The nanobody in this study covered a largely helical face of bacterial dihydroxyacetone kinase subunit L, where nonpolar side chains lay among loops and basic residues. All structures and binding outcomes described here were computed, not measured.

Target sequence: MKKNLTTEEFIKILYVICDDIEKNKDYFSELDRATGDGDHGVTMSIGWTAVREKLVTLSDNLTFDKICMQVASSFLSAVGASAGPLYATALMRGGAKLKDLQSANASQIADFFEAAANGIKERGKAELGDKTMLDVWIPSAETIKKTSIDEEDIIEILEQGALKANQAMQSTKEMLSKKGRSSKLGERSKGHIDPGAASSAMIINTFFEAIKKLDSI

Starting nanobody: QVQLVESGGGLVQAGGSLRLSCTASGYTGVFDIMAWYRQAPGKERELVAAILDDGIASYADSVKGRFTISRDNTKNTVSLQMDSLKPEDTAVYYCNAYAREEEFYDFPEFWGQGTQVTVSS

This is the structural model for those sequences.
């Protein structure tokens, strides 16, 4: 049972996310070519490479909110106008829920994901069903929050969140795109997984798998 | 037409203070993220501080509690209070903002012309 996540472990998880994004960037760009310009993987690689470089420079004994602020500013600076504000807001608002903490329990981790998902929703002006990354973040965060009411094991709440994220990602296949470049395709946007949903689901799943590995050591 | 105009730059001795201000014109909404960047001679432009519309702020490590970002949403103004200035803070400082009214994954981005800050020893 994993009752607490430390900032040291959180940094290790962030490194794994950076590496997994890089490994999968071509897959995300392939999904993006179905309805877009094929650059989603490049955009994610740019942002998470900047994060990886920032992680190397972090001071010892940072709190969750300070780590999230450093990561958010690195992502925003590198990516800019496209996904930059969405991820920066998610990290800054999620991190604010863990202000001054160096250790977080299951309920606090659930609050982090809820605030991050709501930040994305407010900045993107998207609704569920619009075929965006929000279709993953909101249902996953809600599942994590709901599970955390009666579950103290961080691995268990994240497992349920990751399962929901993967299901939600697949369901974007049947959605009409109402946002971004693909919104001009109409019915031709169906049959393709949203690339933003795919990268979001991978981030959430990587968080779960990485914390599971850390606990088994 | 959106324009961001910085003010408050200048020459100051080490240990001194400056307050930068940036006012937007031509935009009637509330900006999403507002930020200050800087570019020192021979270096890449770097983020100094960013602030959300609800006041949550982020800072570069190099300004460690010496700088404070704030915003006034009614005037679309962002400010940077810079205390305990060091010669290493010498740079052109740029105001940056993202529009909130964009409905697609594309947030229009705006930049000021920059204001010089010079910190002498």
């Amino acid at each position: 049972m994993k009752k607490n996540l430390t900032t040291e472990e959180f940094i290790k998880i962030l490194y794994v996310i950076c590496d997994d994004i890089e490994k999968n960037k071509d897959y995300f760009s392939e999904l993006d070519r179905a309805t877009g310009d094929g650059d989603h993987g490049v955009t994610m690689s740019i942002g998470w490479t900047a994060v990886r470089e920032k992680l190397v420079t972090l001071s010892d004994n940072l709190t969750f909110d300070k780590i999230c602020m450093q990561v958010a500013s690195s992502f925003l600076s590198a990516v800019g106008a496209s996904a930059g504000p969405l991820y920066a807001t998610a990290l800054m608002r999620g991190g604010a829920k863990l202000k001054d903490l160096q250790s977080a329990n299951a309920s606090q981790i659930a609050d982090f994901f809820e605030a991050a998902a709501n930040g994305i929703k407010e900045r993107g002006k998207a609704e569920l069903g619009d075929k965006t990354m929000l279709d993953v973040w909101i249902p996953s965060a809600e599942t994590i929050k709901k599970t955390s009411i009666d579950e103290e094991d961080i691995i268990e709440i994240l497992e349920q969140g990751a399962l929901k994220a993967n299901q939600a990602m697949q369901s974007t296949k049947e959605m009409l795109s109402k946002k971004g470049r693909s919104s001009k395709l109409g019915e031709r946007s169906k049959g393709h997984i949203d690339p933003g949903a795919a990268s979001s689901a991978m981030i959430i799943n990587t968080f779960f798998e990485a914390i599971k590995k850390l606990d088994s050591i | 037409q959106v324009q961001l105009v910085e003010s408050g730059g200048g020459l100051v001795q080490a240990g001194g203070s400056l307050r930068l201000s940036c006012t937007a014109s031509g935009y009637t909404g509330v900006f999403d993220i507002m930020a200050w960047y800087r570019q020192a001679p021979g270096k890449e432009r770097e983020l100094v501080a960013a602030i959300l519309d609800d006041g949550i702020a982020s800072y570069a490590d190099s300004v460690k509690g010496r700088f404070t970002i704030s915003r006034d949403n009614t005037k679309n103004t962002v400010s940077l209070q810079m205390d305990s200035l060091k010669p290493e803070d010498t740079a052109v400082y740029y105001c940056n903002a993202y529009a909130r009214e964009e409905e697609f994954y594309d947030f229009p981005e705006f930049w000021g012309q920059g204001t010089q800050v010079t910190v002498s020893s």

Numbering runs sequentially along each chain, not by an antibody scheme. In the starting model, the binder's Ile33, Tyr98 and Phe107 gathered around target Pro85, while its Asp32, Asp53 and Asp54 paired with target Arg93 or Arg123. Each round changed the reference, meaning the best design so far, initially this one.

Round 1 introduced I56L/F104E, and the variant was predicted to be the stronger binder. In CDR2, Leu56 lay against target Met92 and Arg93, as isoleucine had. In CDR3, Phe104 had rested on target Lys179, whereas Glu104 formed a salt bridge with target Lys184. An acid suits this lysine-rich edge, but the gain could not be assigned to either substitution alone. Both entered the reference.

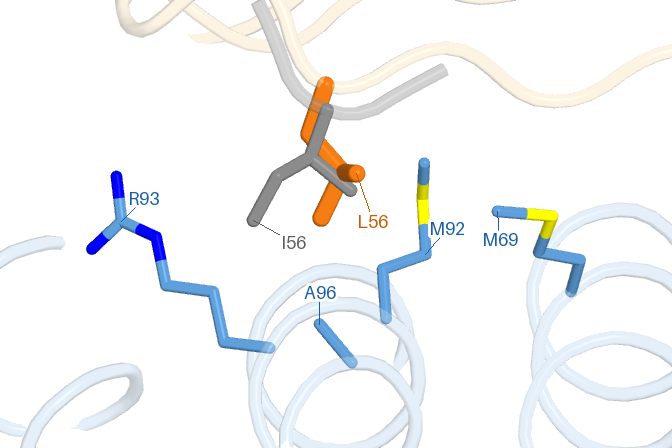
I56L beside target Met69, Met92, Arg93 and Ala96, with the old side chain gray, the new one orange and the target's residues blue. Only one of the repeated predictions is pictured each time, with dashes for its possible hydrogen bonds; the text counts only contacts that most of the models share.

For A57S in round 2, the computed verdict was unfavorable. Both alanine and serine at this CDR2 position only grazed target Met69 and Met92, so the contacts did not explain the decline.

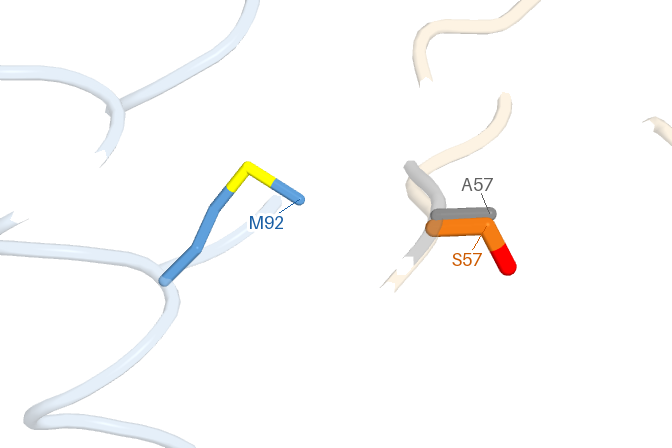
A57S near target Met92.

According to the model, R100Y/F107L in round 3 decreased binding. In CDR3, Tyr100 removed a positive charge near target Arg123 and Lys125, stayed against Lys125 and hydrogen-bonded to target Lys179. Leu107 kept the phenylalanine's contacts with target Pro85, Leu86 and Arg123 but lost Ser82, and binder Tyr105 slipped off Leu86. Looser packing may have outweighed any relief of charge repulsion.

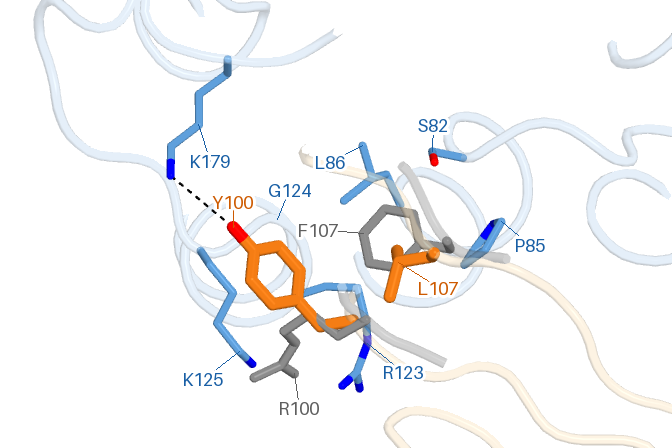
R100Y/F107L among target Ser82, Pro85, Leu86, Arg123, Lys125 and Lys179.

Round 4 tested D32Y, which was predicted to bind far more weakly than the reference. In CDR1, Asp32 had formed a salt bridge with target Arg123. Tyrosine still touched that arginine and added packing and hydrogen bonds with target Pro85 and Thr89, but the ion pair was gone, as was the one between binder Glu104 and target Lys184. The added contacts were apparently a poor substitute for complementary charge.

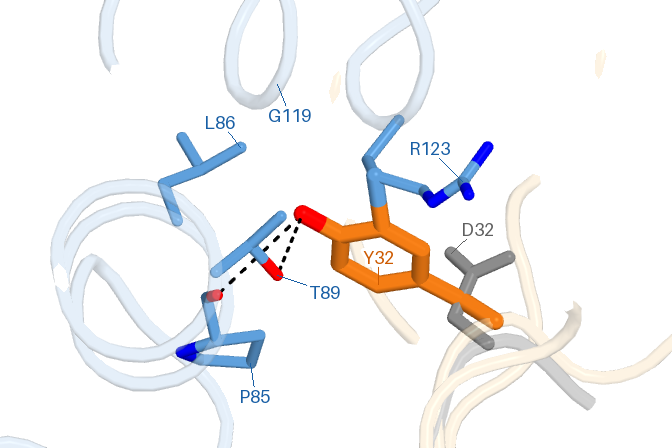
D32Y beside target Pro85, Thr89 and Arg123.

The prediction for L56D in round 5 was strongly unfavorable. Leu56 had covered target Met92 and Arg93, and with aspartate the complex could not be modelled reliably. Despite the nearby arginine, this site probably needed a nonpolar side chain, as isoleucine and leucine both provided.

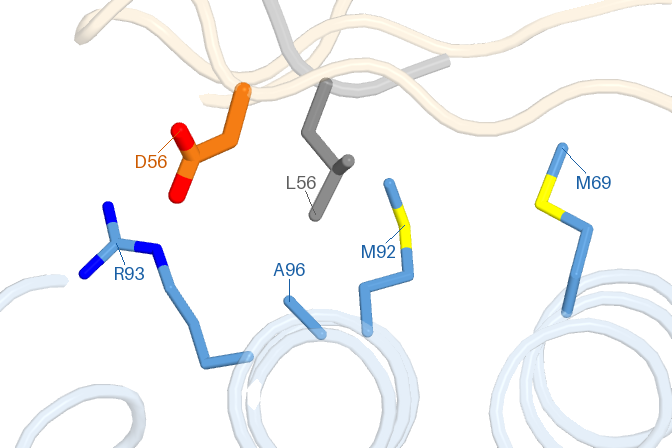
L56D beside target Met92, Arg93 and Ala96.

In round 6, F107L alone sharply decreased modelled binding. Leucine reached target Ser82, Pro85 and Leu86 but not Arg123, and the binder's Leu52 and Asp61 lost target Thr89 and Gln70, respectively. The broad phenyl ring seemed to fill this site better. The milder decline in round 3 hinted that R100Y had partly compensated, although it was never tested alone.

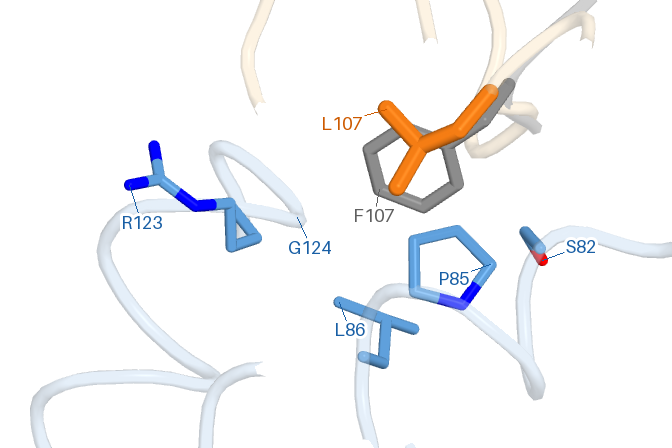
F107L among target Ser82, Pro85, Leu86 and Arg123.

The D53Q/Y98W variant of round 7 was probably a weaker binder than the reference. In CDR2, Asp53 had bridged target Arg93 and Arg123, whereas neutral glutamine found no stable partner. In CDR3, Trp98 retained target Leu76, Gly80 and Pro85 but lost Ala81. Binder Arg100 gained a hydrogen bond to the backbone of target Glu122. The missing salt bridges were a plausible cost, though the substitutions were not separated.

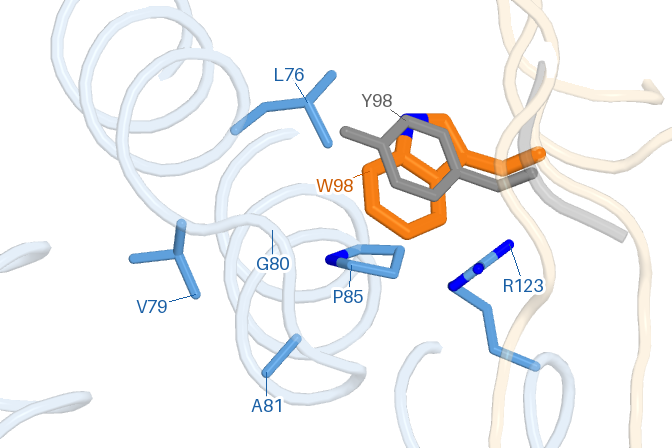
Y98W, from D53Q/Y98W, near target Leu76, Gly80, Ala81 and Pro85.

For D106S in round 8, the computed verdict was favorable. This CDR3 aspartate had only brushed target Ala81 and Ser82, and serine brushed just Ala81. The gains appeared nearby: binder Glu102 settled against target Lys125, and binder Glu103 formed a backbone-to-backbone hydrogen bond with target Gly180. Removing an unpaired charge may have let this acidic loop sit more closely. D106S joined the reference.

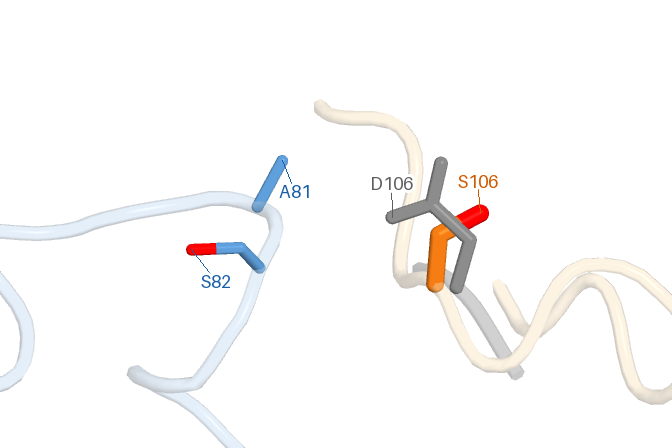
D106S near target Ala81 and Ser82.

Round 9 repeated A57S on the updated reference, and the model again indicated decreased binding. Position 57 remained marginal to target Met69 and Met92. Binder Leu56 gained target Ala96, but the binder's Glu103 and Glu104 lost their bonds to target Gly180 and Lys184. Any effect was probably indirect.

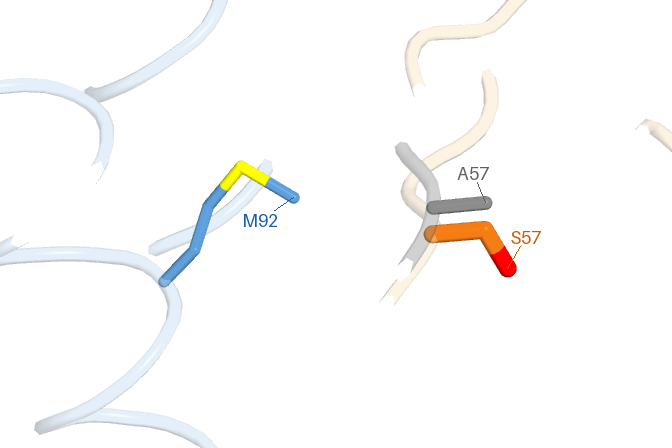
A57S near target Met92.

Round 10 combined I33F/D53G, giving what was expected to be a much weaker binder. Ile33 in CDR1 had fitted against target Leu76 and Pro85, and Asp53 had paired with the target arginines. The variant yielded no trustworthy binding geometry. Crowding by phenylalanine, loss of the acid or glycine's flexibility could each have contributed.

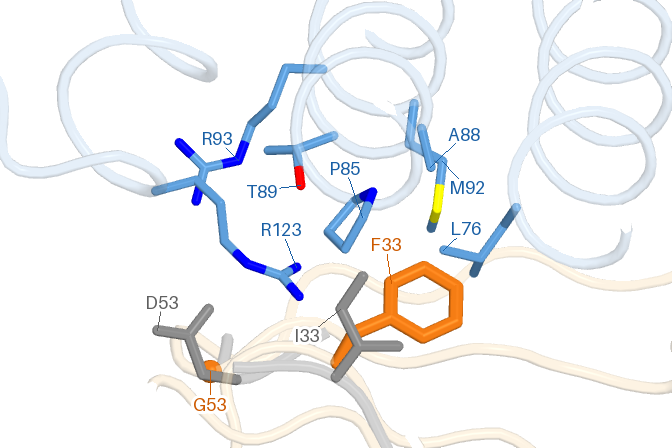
I33F/D53G near target Leu76, Pro85, Arg93 and Arg123.

The prediction for S58L in round 11 was unfavorable. This CDR2 serine had touched target Met69 and Met92 while hydrogen-bonding to the Met69 backbone and to target Ser73. Leucine lay against the same residues without those bonds, suggesting that a small hydroxyl-bearing side chain was worth more here than nonpolar bulk.

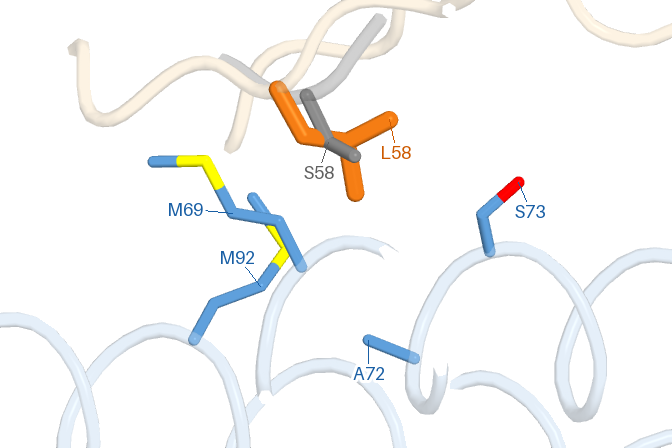
S58L beside target Met69, Ser73 and Met92.

According to the model, D53Y/F107Y in round 12 greatly decreased binding. Tyr53 gave up the arginine salt bridges and made no lasting contact. Tyr107 kept target Pro85 and Arg123 and gained Ser82, but lost Leu86 and Ala81, including the backbone hydrogen bond to the latter. Binder Ser58 also lost its hydrogen bonds. Either substitution could have been responsible.

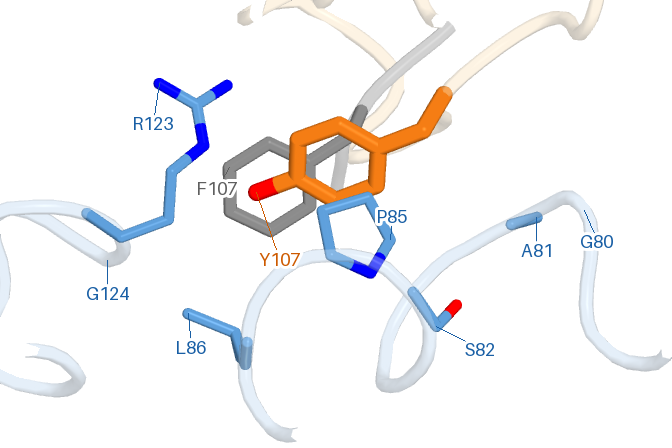
F107Y, from D53Y/F107Y, among target Ala81, Ser82, Pro85, Leu86 and Arg123.

Round 13 introduced E101N, which was predicted to bind more strongly than the reference. Neither residue at this CDR3 position held a steady contact with the target. Binder Tyr105 gained target Ala126, while binder Ser58 lost its hydrogen bond to the target Met69 backbone. These shifts did not clearly explain the gain, though shedding another unpaired charge may have helped the loop. E101N was carried forward.

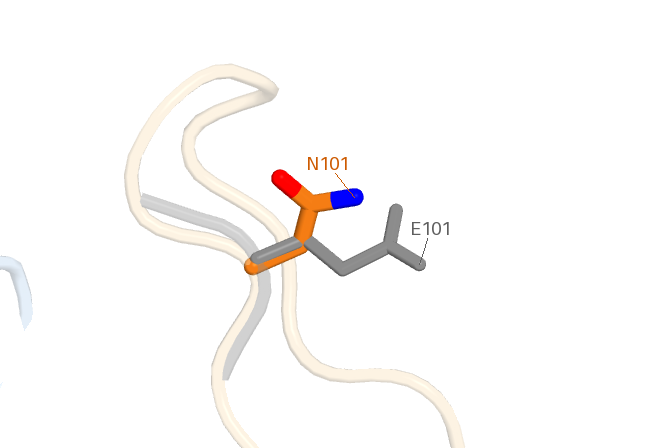
E101N, with no target residue close enough to be drawn.

For D53S in round 14, the computed verdict was strongly unfavorable. Serine hydrogen-bonded to target Arg123 but could not replace the salt bridges to it and Arg93. The binder's Ser58 and Asp61 also lost hydrogen bonds to target Ser73 and Gln70. This single substitution supported the inference, consistent with every earlier replacement of Asp53, that the site needed a negative charge.

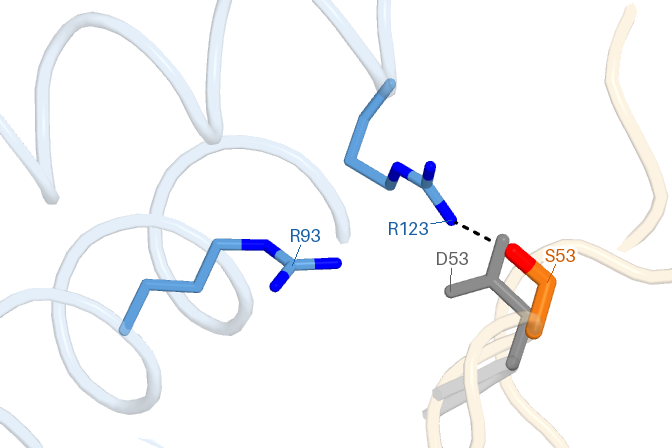
D53S beside target Arg93 and Arg123.

In round 15, R100K/Y105S greatly decreased modelled binding. Lys100 preserved the like charge near target Arg123 and Lys125 while losing the packing against Lys125. Tyr105 had spanned target Leu86, Gly124, Ala126, Thr132 and Lys179, whereas serine merely skimmed Ser82 and Lys179. Losing that ring was a likely cost, but its effect was not isolated.

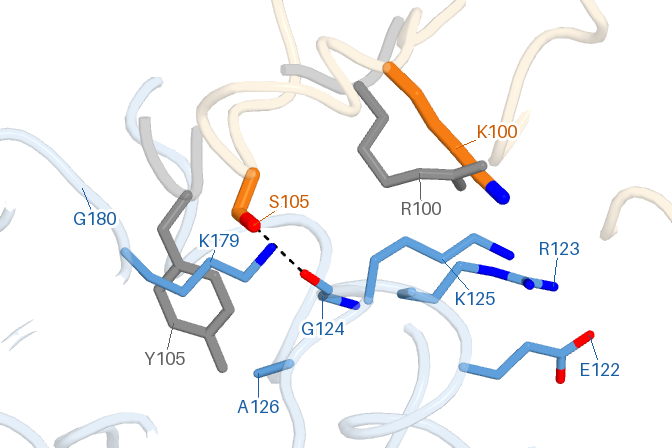
R100K/Y105S near target Arg123, Gly124, Lys125, Ala126 and Lys179.

The best design overall was the reference from round 13, carrying I56L/E101N/F104E/D106S. Its interface was modelled with confidence, and it was predicted to bind far better than the starting nanobody.

Final nanobody: QVQLVESGGGLVQAGGSLRLSCTASGYTGVFDIMAWYRQAPGKERELVAAILDDGLASYADSVKGRFTISRDNTKNTVSLQMDSLKPEDTAVYYCNAYARNEEEYSFPEFWGQGTQVTVSS

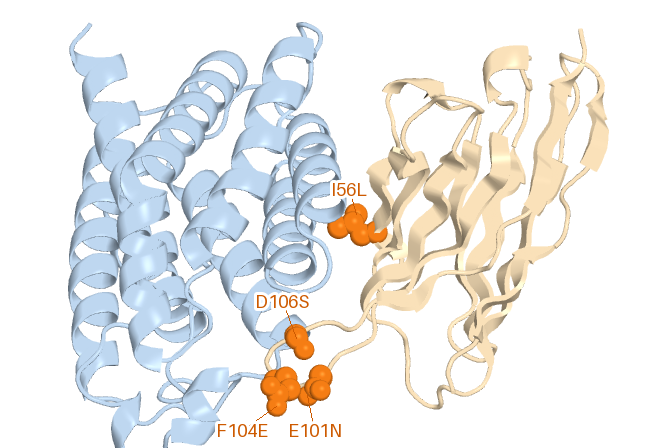
The whole final complex, with the target pale blue, the binder pale orange and the side chains that differ from the start as orange spheres.

The predictions favored a binder with acids at positions 32 and 53 facing target Arg123 and Arg93, phenylalanine at 107 over target Pro85 and Leu86, an aliphatic side chain at 56 against target Met92, and serine at 58 beside target Ser73. Ile33, Tyr98, Tyr105 and Glu104 also contributed contacts in the best binder, but were tested only in paired substitutions. At CDR3 positions 101 and 106, which hardly engaged the target, neutral polar residues were preferred to acids. The changes to avoid were neutralizing Asp32 or Asp53, charging position 56, shrinking Phe107, and replacing Ser58 with leucine or Ala57 with serine.